How does a small helical protein grip a surface where nonpolar side chains lie among charged ones? That is the problem posed by this target, an HTH arsR-type domain-containing protein. Its largely helical site offers alanines, leucines and aromatic rings to cover, alongside glutamates and lysines that need water or a polar partner.

The target sequence: MRAVQAAKIFAAMASEPRLKILAYLSKSTMTAGEIAERFDMAKPSLSKHLSILENAGLISSVKKGKFIHYSIVEEHIVNSLDGYLQEVCPTRKPLREESAAKAKSDVED

The starting minibinder, 92 residues long: DEEDEEFKRNLEEAKAFLASILSALEKIINDEEISDEELMKLYKDVRKEFAELFAIFKEAKDKEELKKKIKEKRKDIKEFFRKLLEIIRKLN

Structure prediction before any mutation:
Amino acid sequence: MRAVQAAKIFAAMASEPRLKILAYLSKSTMTAGEIAERFDMAKPSLSKHLSILENAGLISSVKKGKFIHYSIVEEHIVNSLDGYLQEVCPTRKPLREESAAKAKSDVED
Amino acid sequence: DEEDEEFKRNLEEAKAFLASILSALEKIINDEEISDEELMKLYKDVRKEFAELFAIFKEAKDKEELKKKIKEKRKDIKEFFRKLLEIIRKLN
């Protein structure tokens, strides 16, 4: 059963501060410092939230020079939530979702 | 048997998790005093769709019937999650 794996994603999203972080990252890539400037939140707490989100795969990080830049992984959010419901009642789903996700990304631009 | 109990438990767990996410969104909207009309309508639509989808899934008497209902509603389910992401985008 895969519900336990998906629970990590839902738990990461069931948090007011983490939803706000996702909202900011939906607009642009940001460093931890840039996120901290927008949140009235202690830096250790922000670091913990970013770690939880990254461990769940909802955000990703890339080192650019001296700083780490965080980005939202929007297709993972949609596909993971949909995939969770598929795991609750398994279906014979092929790998065509990969193609559909790419098509939706093209349309969104 | 155990598989029959497990799928019902997993469905209730999924419902509880999604309800928790919706509650967190509602609290942000209220605490931040967000009055964006488009966001408020989207949130109301998502809450209604959540209730309708899970009422349908609750009607399933066995795993095969639930699987059929989820498959029939697959596009609605994906759109529900896309609307959820859109709400997150509009929080700020």
């Amino acid at each position: 059963m895969r519900a336990v794996q998906a629970a990590k994603i839902f738990a990461a999203m069931a948090s007011e501060p983490r939803l706000k972080i996702l909202a900011y990252l939906s607009k642009s890539t940001m460093t931890a410092g840039e996120i901290a400037e927008r949140f009235d939140m202690a830096k250790p707490s922000l670091s913990k939230h970013l770690s939880i989100l990254e461990n769940a795969g909802l955000i990703s990080s890339v080192k650019k020079g001296k700083f780490i830049h965080y980005s939202i992984v929007e297709e993972h959010i949609v596909n993971s939530l949909d995939g969770y419901l598929q795991e609750v009642c398994p279906t014979r789903k092929p790998l065509r979702e990969e193609s559909a996700a790419k098509a939706k990304s093209d349309v969104e631009d | 048997d155990e598989e029959d109990e497990e799928f019902k438990r997993n469905l209730e767990e999924a419902k509880a998790f999604l309800a928790s996410i919706l509650s967190a969104l509602e609290k942000i909207i209220n605490d931040e005093e967000i009055s964006d009309e488009e966001l408020m309508k989207l949130y109301k639509d998502v809450r209604k769709e959540f209730a309708e989808l899970f009422a349908i899934f609750k009607e399933a008497k066995d795993k095969e019937e639930l699987k059929k209902k989820i498959k029939e509603k697959r596009k609605d389910i994906k759109e529900f999650f896309r609307k959820l992401l859109e709400i997150i985008r509009k929080l700020n």

All structures here are computed, and every verdict on binding comes from a prediction about the interface, not a measurement. The binder meets the target with its first and third helices. Each mutant is made from the baseline, the best design so far, and compared with it.

Q: Which is predicted to bind more tightly, the baseline or a mutant changing the binder's lysine 63 to alanine and isoleucine 88 to proline?

A: The baseline, by far. Lys63 only grazes target Pro90, but Ile88, in the third helix, rests against target Leu19, Leu22 and Ala23. The mutant cannot be placed reliably. Proline disrupts helices and may spoil that nonpolar contact, though neither replacement is tested alone.

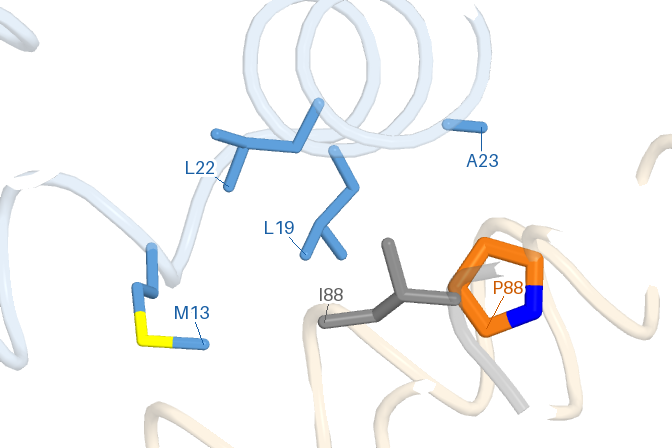
Isoleucine 88 to proline, overlaid on the baseline pose near target Leu19, Leu22 and Ala23, with the old side chain gray, the new one orange and target residues blue. Dashes in these pictures mark polar contacts in a single prediction; a bond that most other predictions lack is treated as absent in the text.

Q: Are glutamate 49 to leucine and arginine 82 to lysine tolerated together?

A: No, predicted affinity falls sharply. Binder Glu49, in the second helix, has no lasting target contact, and binder Arg82 sits near the like charge of target Lys104, a mismatch that lysine would preserve. No convincing complex forms, and these contacts do not explain why.

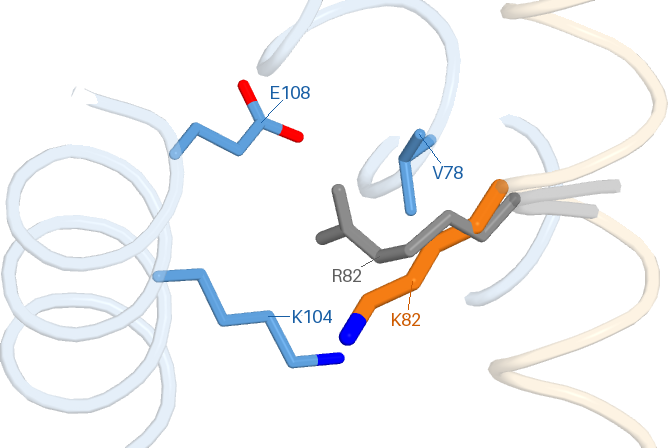
Arginine 82 to lysine, overlaid on the baseline pose near target Val78, Lys104 and Glu108.

Q: Would leucine 18 to phenylalanine with leucine 85 to lysine be worth keeping?

A: No, modelled binding declines steeply. Binder Leu18 lies against target Phe10 and binder Leu85 against target Glu74. Lysine might seem a good partner for that glutamate, yet the mutant finds no dependable pose. Crowding by the new ring or the loss of a leucine's packing could be responsible.

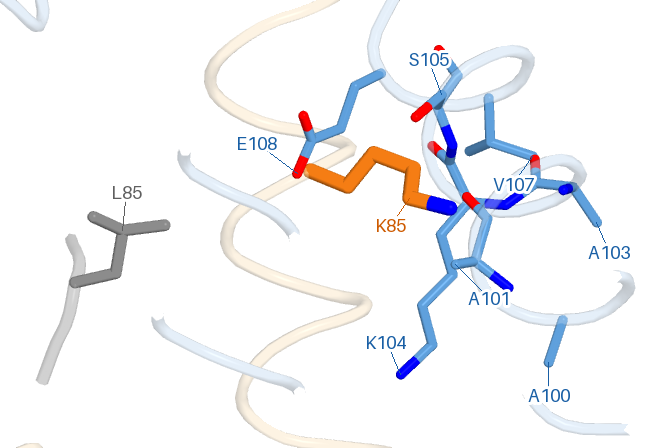
Leucine 85 to lysine, overlaid on the baseline pose near target Ala100, Lys104 and Glu108.

Q: Is a mutant with arginine 74 to lysine and leucine 91 to arginine predicted to bind more strongly?

A: No, it appears far weaker. Binder Arg74 forms a salt bridge with target Glu97, and binder Leu91 covers target Ala23. The mutant's placement is uncertain, but shortening the salt-bridging side chain and putting a charge beside an alanine could each cost something.

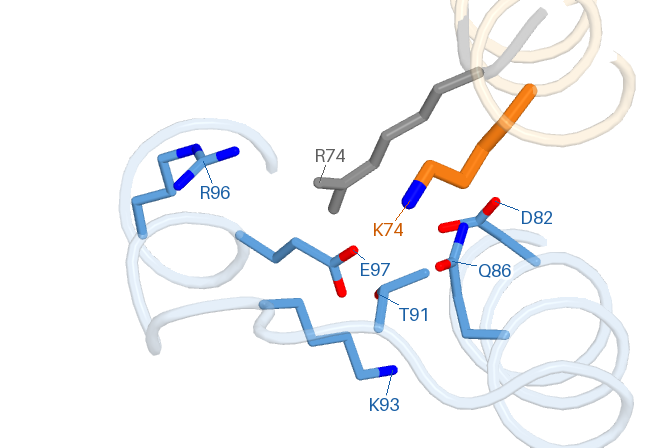
Arginine 74 to lysine, overlaid on the baseline pose near target Asp82, Gln86 and Glu97.

Q: Compare leucine 66 to proline with the baseline: which should bind more tightly?

A: Neither; they look equivalent in the prediction. Binder Leu66 touches target Cys89, and proline gives that up. Meanwhile binder Phe57 reaches target Leu85 and Cys89, and binder Arg74 meets target Gln86, which may compensate. The baseline stays.

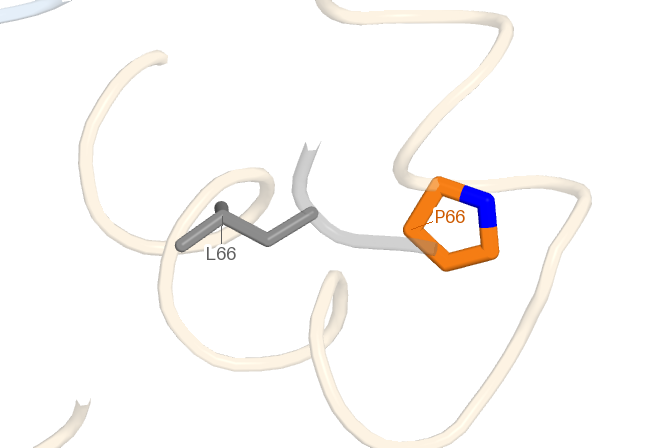
Leucine 66 to proline, with the old binder laid onto the new pose and no target residue close enough to draw.

Q: Can the binder take isoleucine 21 to valine and phenylalanine 81 to leucine without losing affinity?

A: Yes, and predicted affinity even improves. In the first helix, Val21 keeps isoleucine's contacts with target Phe10, Met13 and Ala14. In the third, the ring at 81 lies against target Leu81, Asp82 and Leu85, whereas leucine meets target Phe10, Ile77 and Val78.

The pose shifts, bringing binder Glu13 onto target Ala7 and taking binder Ala14 off target Tyr84. The smaller nonpolar side chains may let both helices settle around target Phe10, though the credit cannot be divided. This mutant becomes the baseline.

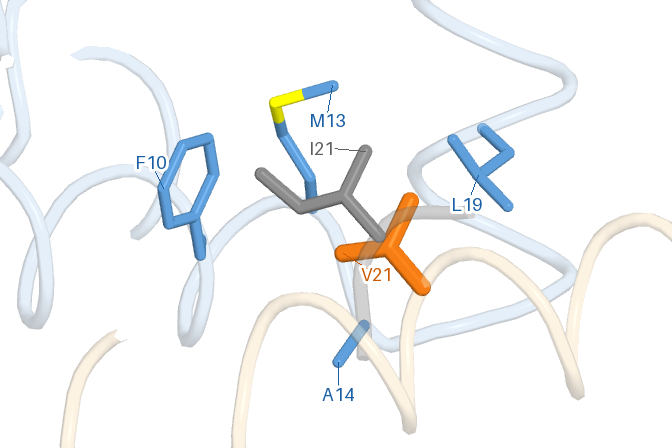
Isoleucine 21 to valine, beside target Phe10, Met13, Ala14 and Leu19.

Q: Would adopting glutamate 13 to tryptophan and leucine 91 to phenylalanine help binding?

A: No, computed binding is much poorer. Binder Glu13 rests on target Ala7, while binder Leu91 now only brushes target Leu19 and Ala23. No credible pose emerges, perhaps because one or both rings are too bulky for these spots.

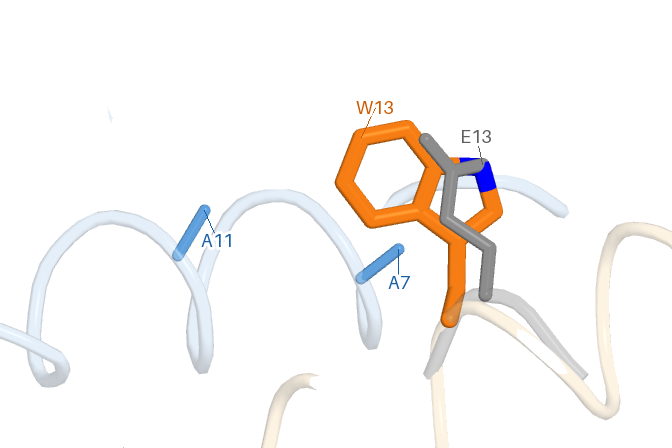
Glutamate 13 to tryptophan, overlaid on the baseline pose near target Ala7 and Ala11.

Q: Is valine 21 to lysine expected to strengthen binding?

A: No, it is predicted to weaken it greatly. Binder Val21 nestles among target Phe10, Met13 and Ala14, and with lysine the complex is no longer well defined. This patch accepts isoleucine and valine, so the likely trouble is a long, charged side chain buried without a partner.

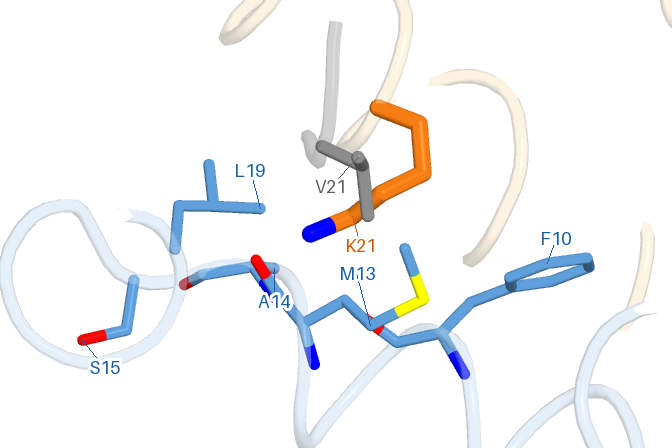
Valine 21 to lysine, overlaid on the baseline pose near target Phe10, Met13 and Ala14.

Q: Which does the model favor, alanine 24 to glycine or the baseline?

A: The baseline, by a wide margin. Binder Ala24 makes only light contact with target Ser15, Glu16 and Leu19, yet the glycine mutant has no reliable pose. Glycine's flexibility may loosen the first helix where it crosses the target.

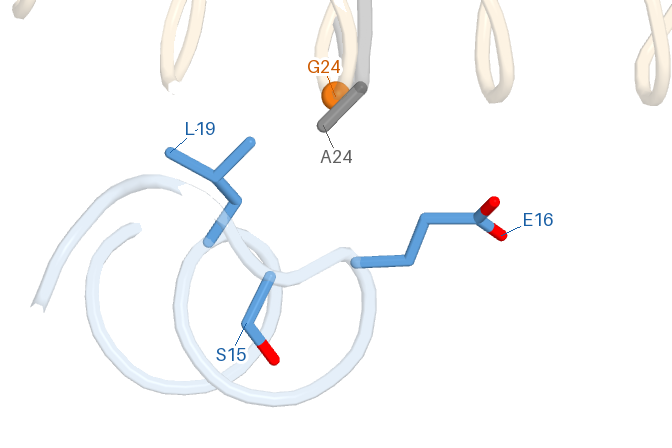
Alanine 24 to glycine, overlaid on the baseline pose near target Ser15, Glu16 and Leu19.

Q: Is isoleucine 88 to valine tolerated?

A: No, much of the predicted affinity is lost. Valine keeps target Ala23 and picks up Lys20, but lets go of Leu19 and Leu22. The binder shifts, gaining contacts such as its Leu85 with target Leu22, while its Glu13, Phe17 and Leu18 lose target Ala7, Ala11 and Phe10, respectively. Isoleucine's extra carbon seems to help hold the whole arrangement.

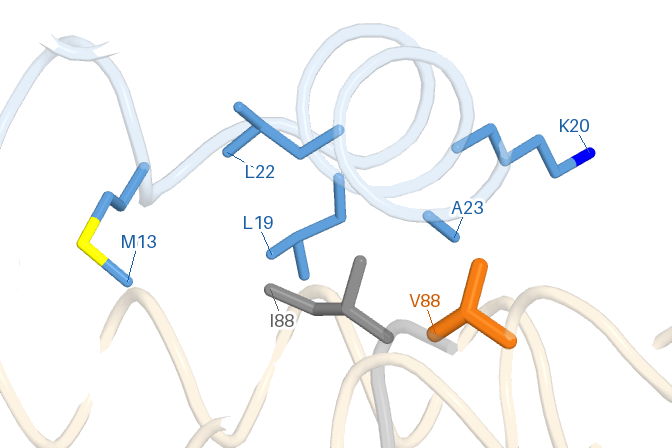
Isoleucine 88 to valine, beside target Leu19, Lys20, Leu22 and Ala23.

Q: If phenylalanine 17 to glutamate were adopted, would it be worth keeping?

A: Yes, predicted binding improves. Binder Glu17 lies against target Ala7, Phe10 and Ala11, just as the ring does, and binder Lys78 gains a hydrogen bond to target Asn79. Glutamate's methylenes may supply enough packing while its charge stays in water, but the local contacts do not explain the gain. This is the new baseline.

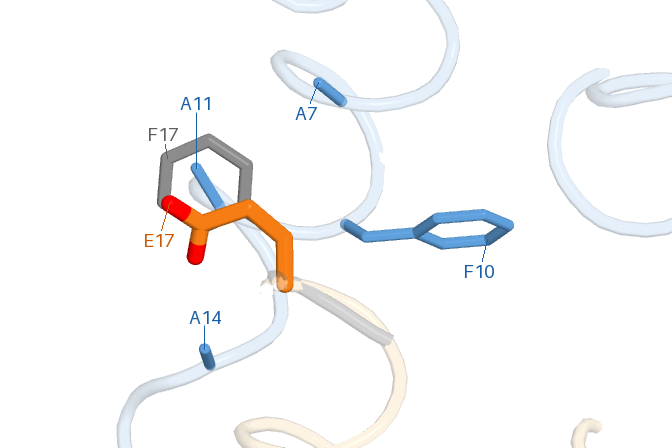
Phenylalanine 17 to glutamate, with the old binder laid onto the new pose near target Ala7, Phe10 and Ala11.

Q: Should leucine 18 to aspartate with isoleucine 88 to leucine bind more strongly?

A: No, the mutant is modelled as far weaker, with no trustworthy pose. Aspartate would put a charge where binder Leu18 meets target Phe10, and leucine changes the branching that fits against target Leu19, Leu22 and Ala23. Either could do the damage.

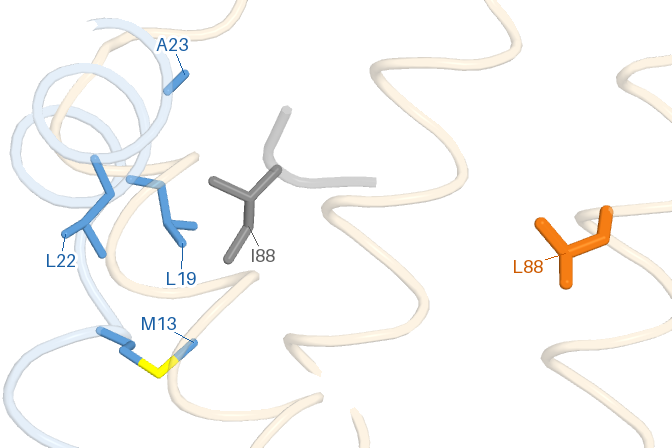
Isoleucine 88 to leucine, overlaid on the baseline pose near target Leu19, Leu22 and Ala23.

Q: Between leucine 66 to phenylalanine and the baseline, which is the tighter predicted binder?

A: Neither stands out. Binder Leu66 has no persistent contact in this baseline; phenylalanine reaches target Tyr84, while binder Asn92 loses target Ala23. With proline also neutral earlier, position 66 appears peripheral. The replacement is not kept.

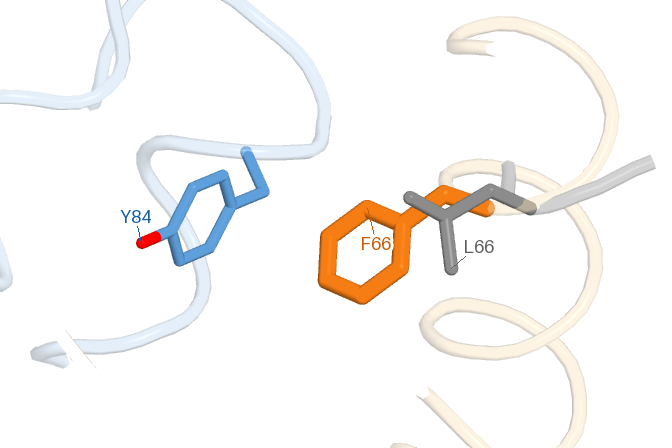
Leucine 66 to phenylalanine, beside target Tyr84.

Q: Does affinity survive alanine 24 to isoleucine?

A: Not fully; predicted affinity drops. Isoleucine presses on target Ala14, Ser15, Glu16 and Leu19, which alanine only skims. Binder Leu84 and Arg89 gain contacts, but binder Lys27 leaves target Glu16, binder Ile77 leaves target Leu81, and the hydrogen bond to target Asn79 disappears. Alanine seems to offer helix support that glycine lacks, without isoleucine's crowding.

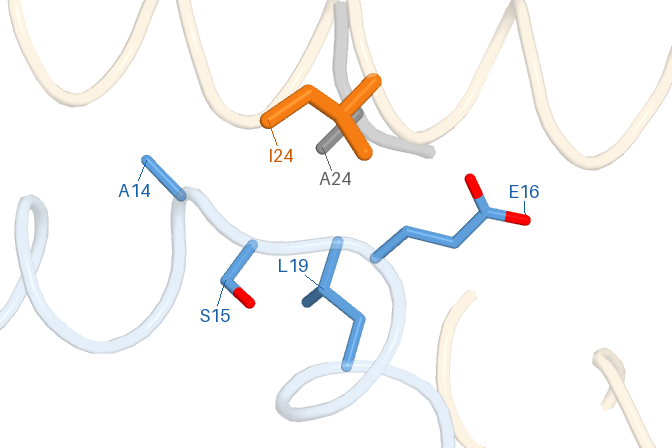
Alanine 24 to isoleucine, beside target Ala14, Ser15, Glu16 and Leu19.

Q: Are glutamate 17 to lysine and isoleucine 88 to alanine worth adopting together?

A: No, expected binding falls a long way, and the pose becomes uncertain. One replacement reverses the charge beside target Ala7, Phe10 and Ala11; the other removes most of the side chain reaching target Leu19 and Leu22. Since even valine fares badly at binder position 88, alanine is a plausible cause, though it is not isolated.

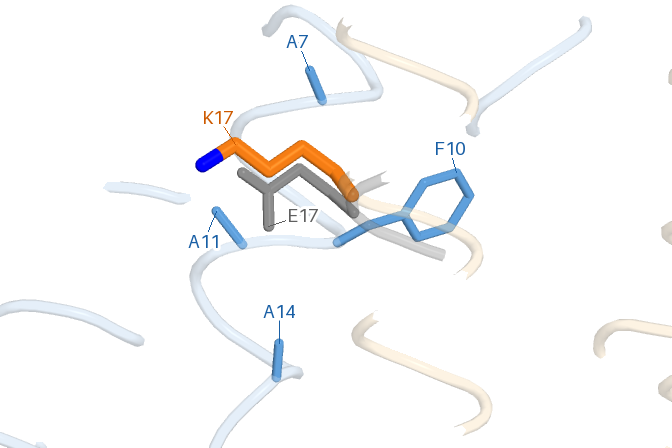
Glutamate 17 to lysine, overlaid on the baseline pose near target Ala7, Phe10 and Ala11.

Q: Is glutamate 32 to tryptophan with lysine 78 to glutamate predicted to tighten binding?

A: No, it appears weaker. Binder Trp32 leans on target Lys20 but cannot make glutamate's salt bridge. Binder Glu78 loses the hydrogen bond to target Asn79 and sits near the like charge of target Asp82. New contacts with target Cys89 and Ala23 apparently fail to repay these polar losses.

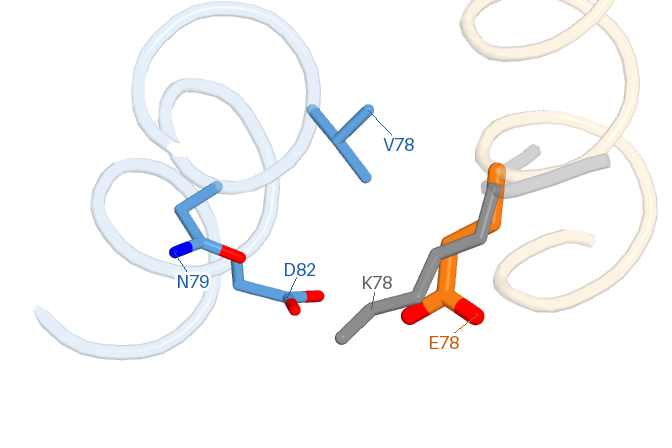
Lysine 78 to glutamate, beside target Val78, Asn79 and Asp82.

Q: Which should hold the target better, the baseline or phenylalanine 7 to valine with leucine 81 to phenylalanine?

A: The baseline is predicted to. Binder Phe7 grazes target Tyr84, whereas valine meets Cys89. The restored ring at binder position 81 keeps target Phe10 but trades Val78 for Leu81 and Leu85. Contacts appear with target Tyr84 and Val88, while binder Glu17 loses target Ala11. This fits a preference for leucine at 81, without proving it.

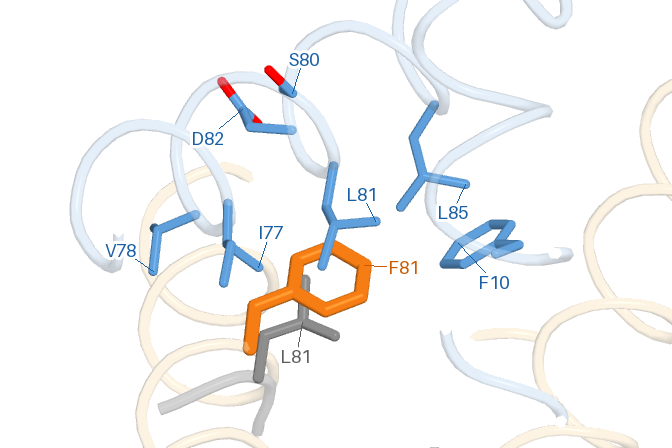
Leucine 81 to phenylalanine, beside target Phe10, Val78, Leu81 and Leu85.

Q: Are glutamate 17 to lysine and arginine 82 to tryptophan tolerated as a pair?

A: No, modelled affinity is far lower. Binder Lys17 still meets target Ala7, Phe10 and Ala11, and binder Trp82 touches target Val78 as arginine does, so the contacts leave the loss unexplained. Both mutants with lysine at 17 fare badly, but each carries a second replacement.

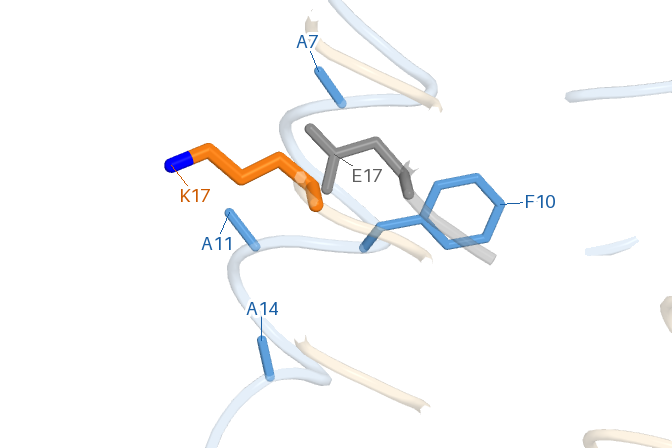
Glutamate 17 to lysine, beside target Ala7, Phe10, Ala11 and Ala14.

The best design overall carries isoleucine 21 to valine, phenylalanine 81 to leucine and phenylalanine 17 to glutamate. It has a confidently modelled interface and is predicted to bind far better than the starting design.

Its sequence: DEEDEEFKRNLEEAKAELASVLSALEKIINDEEISDEELMKLYKDVRKEFAELFAIFKEAKDKEELKKKIKEKRKDIKEFLRKLLEIIRKLN

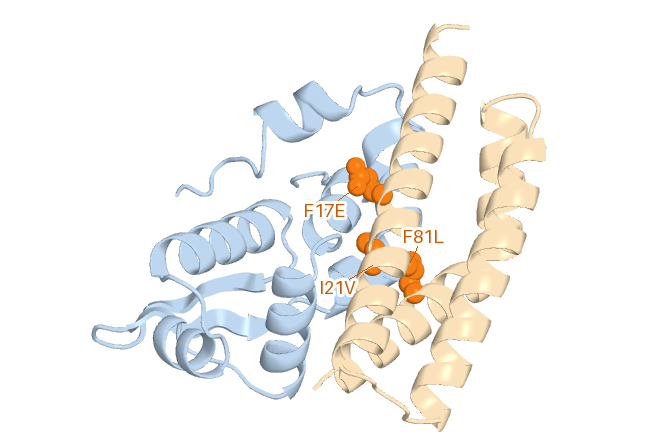
The whole final complex, with the target pale blue, the binder pale orange and side chains that differ from the start as orange spheres.

The predictions favor a binder that surrounds target Phe10 with moderately sized nonpolar side chains, here Leu18, Val21 and Leu81, and fits Ile88 against target Leu19, Leu22 and Ala23. They prefer alanine at binder position 24 and glutamate over phenylalanine at 17, while position 66 matters little. Around this core, the favored design pairs its Glu32 with target Lys20, its Arg74 with target Asp82, its Lys78 with target Asn79 and its Arg89 with target Glu74, though none of these pairs is tested alone.

The clearest things to avoid are lysine at binder position 21, a shorter side chain at 88, and either glycine or bulk at 24. Paired replacements also cast doubt on added aromatic rings and on an acid near target Asp82. In these models, a well-matched fit counts for more than a larger side chain.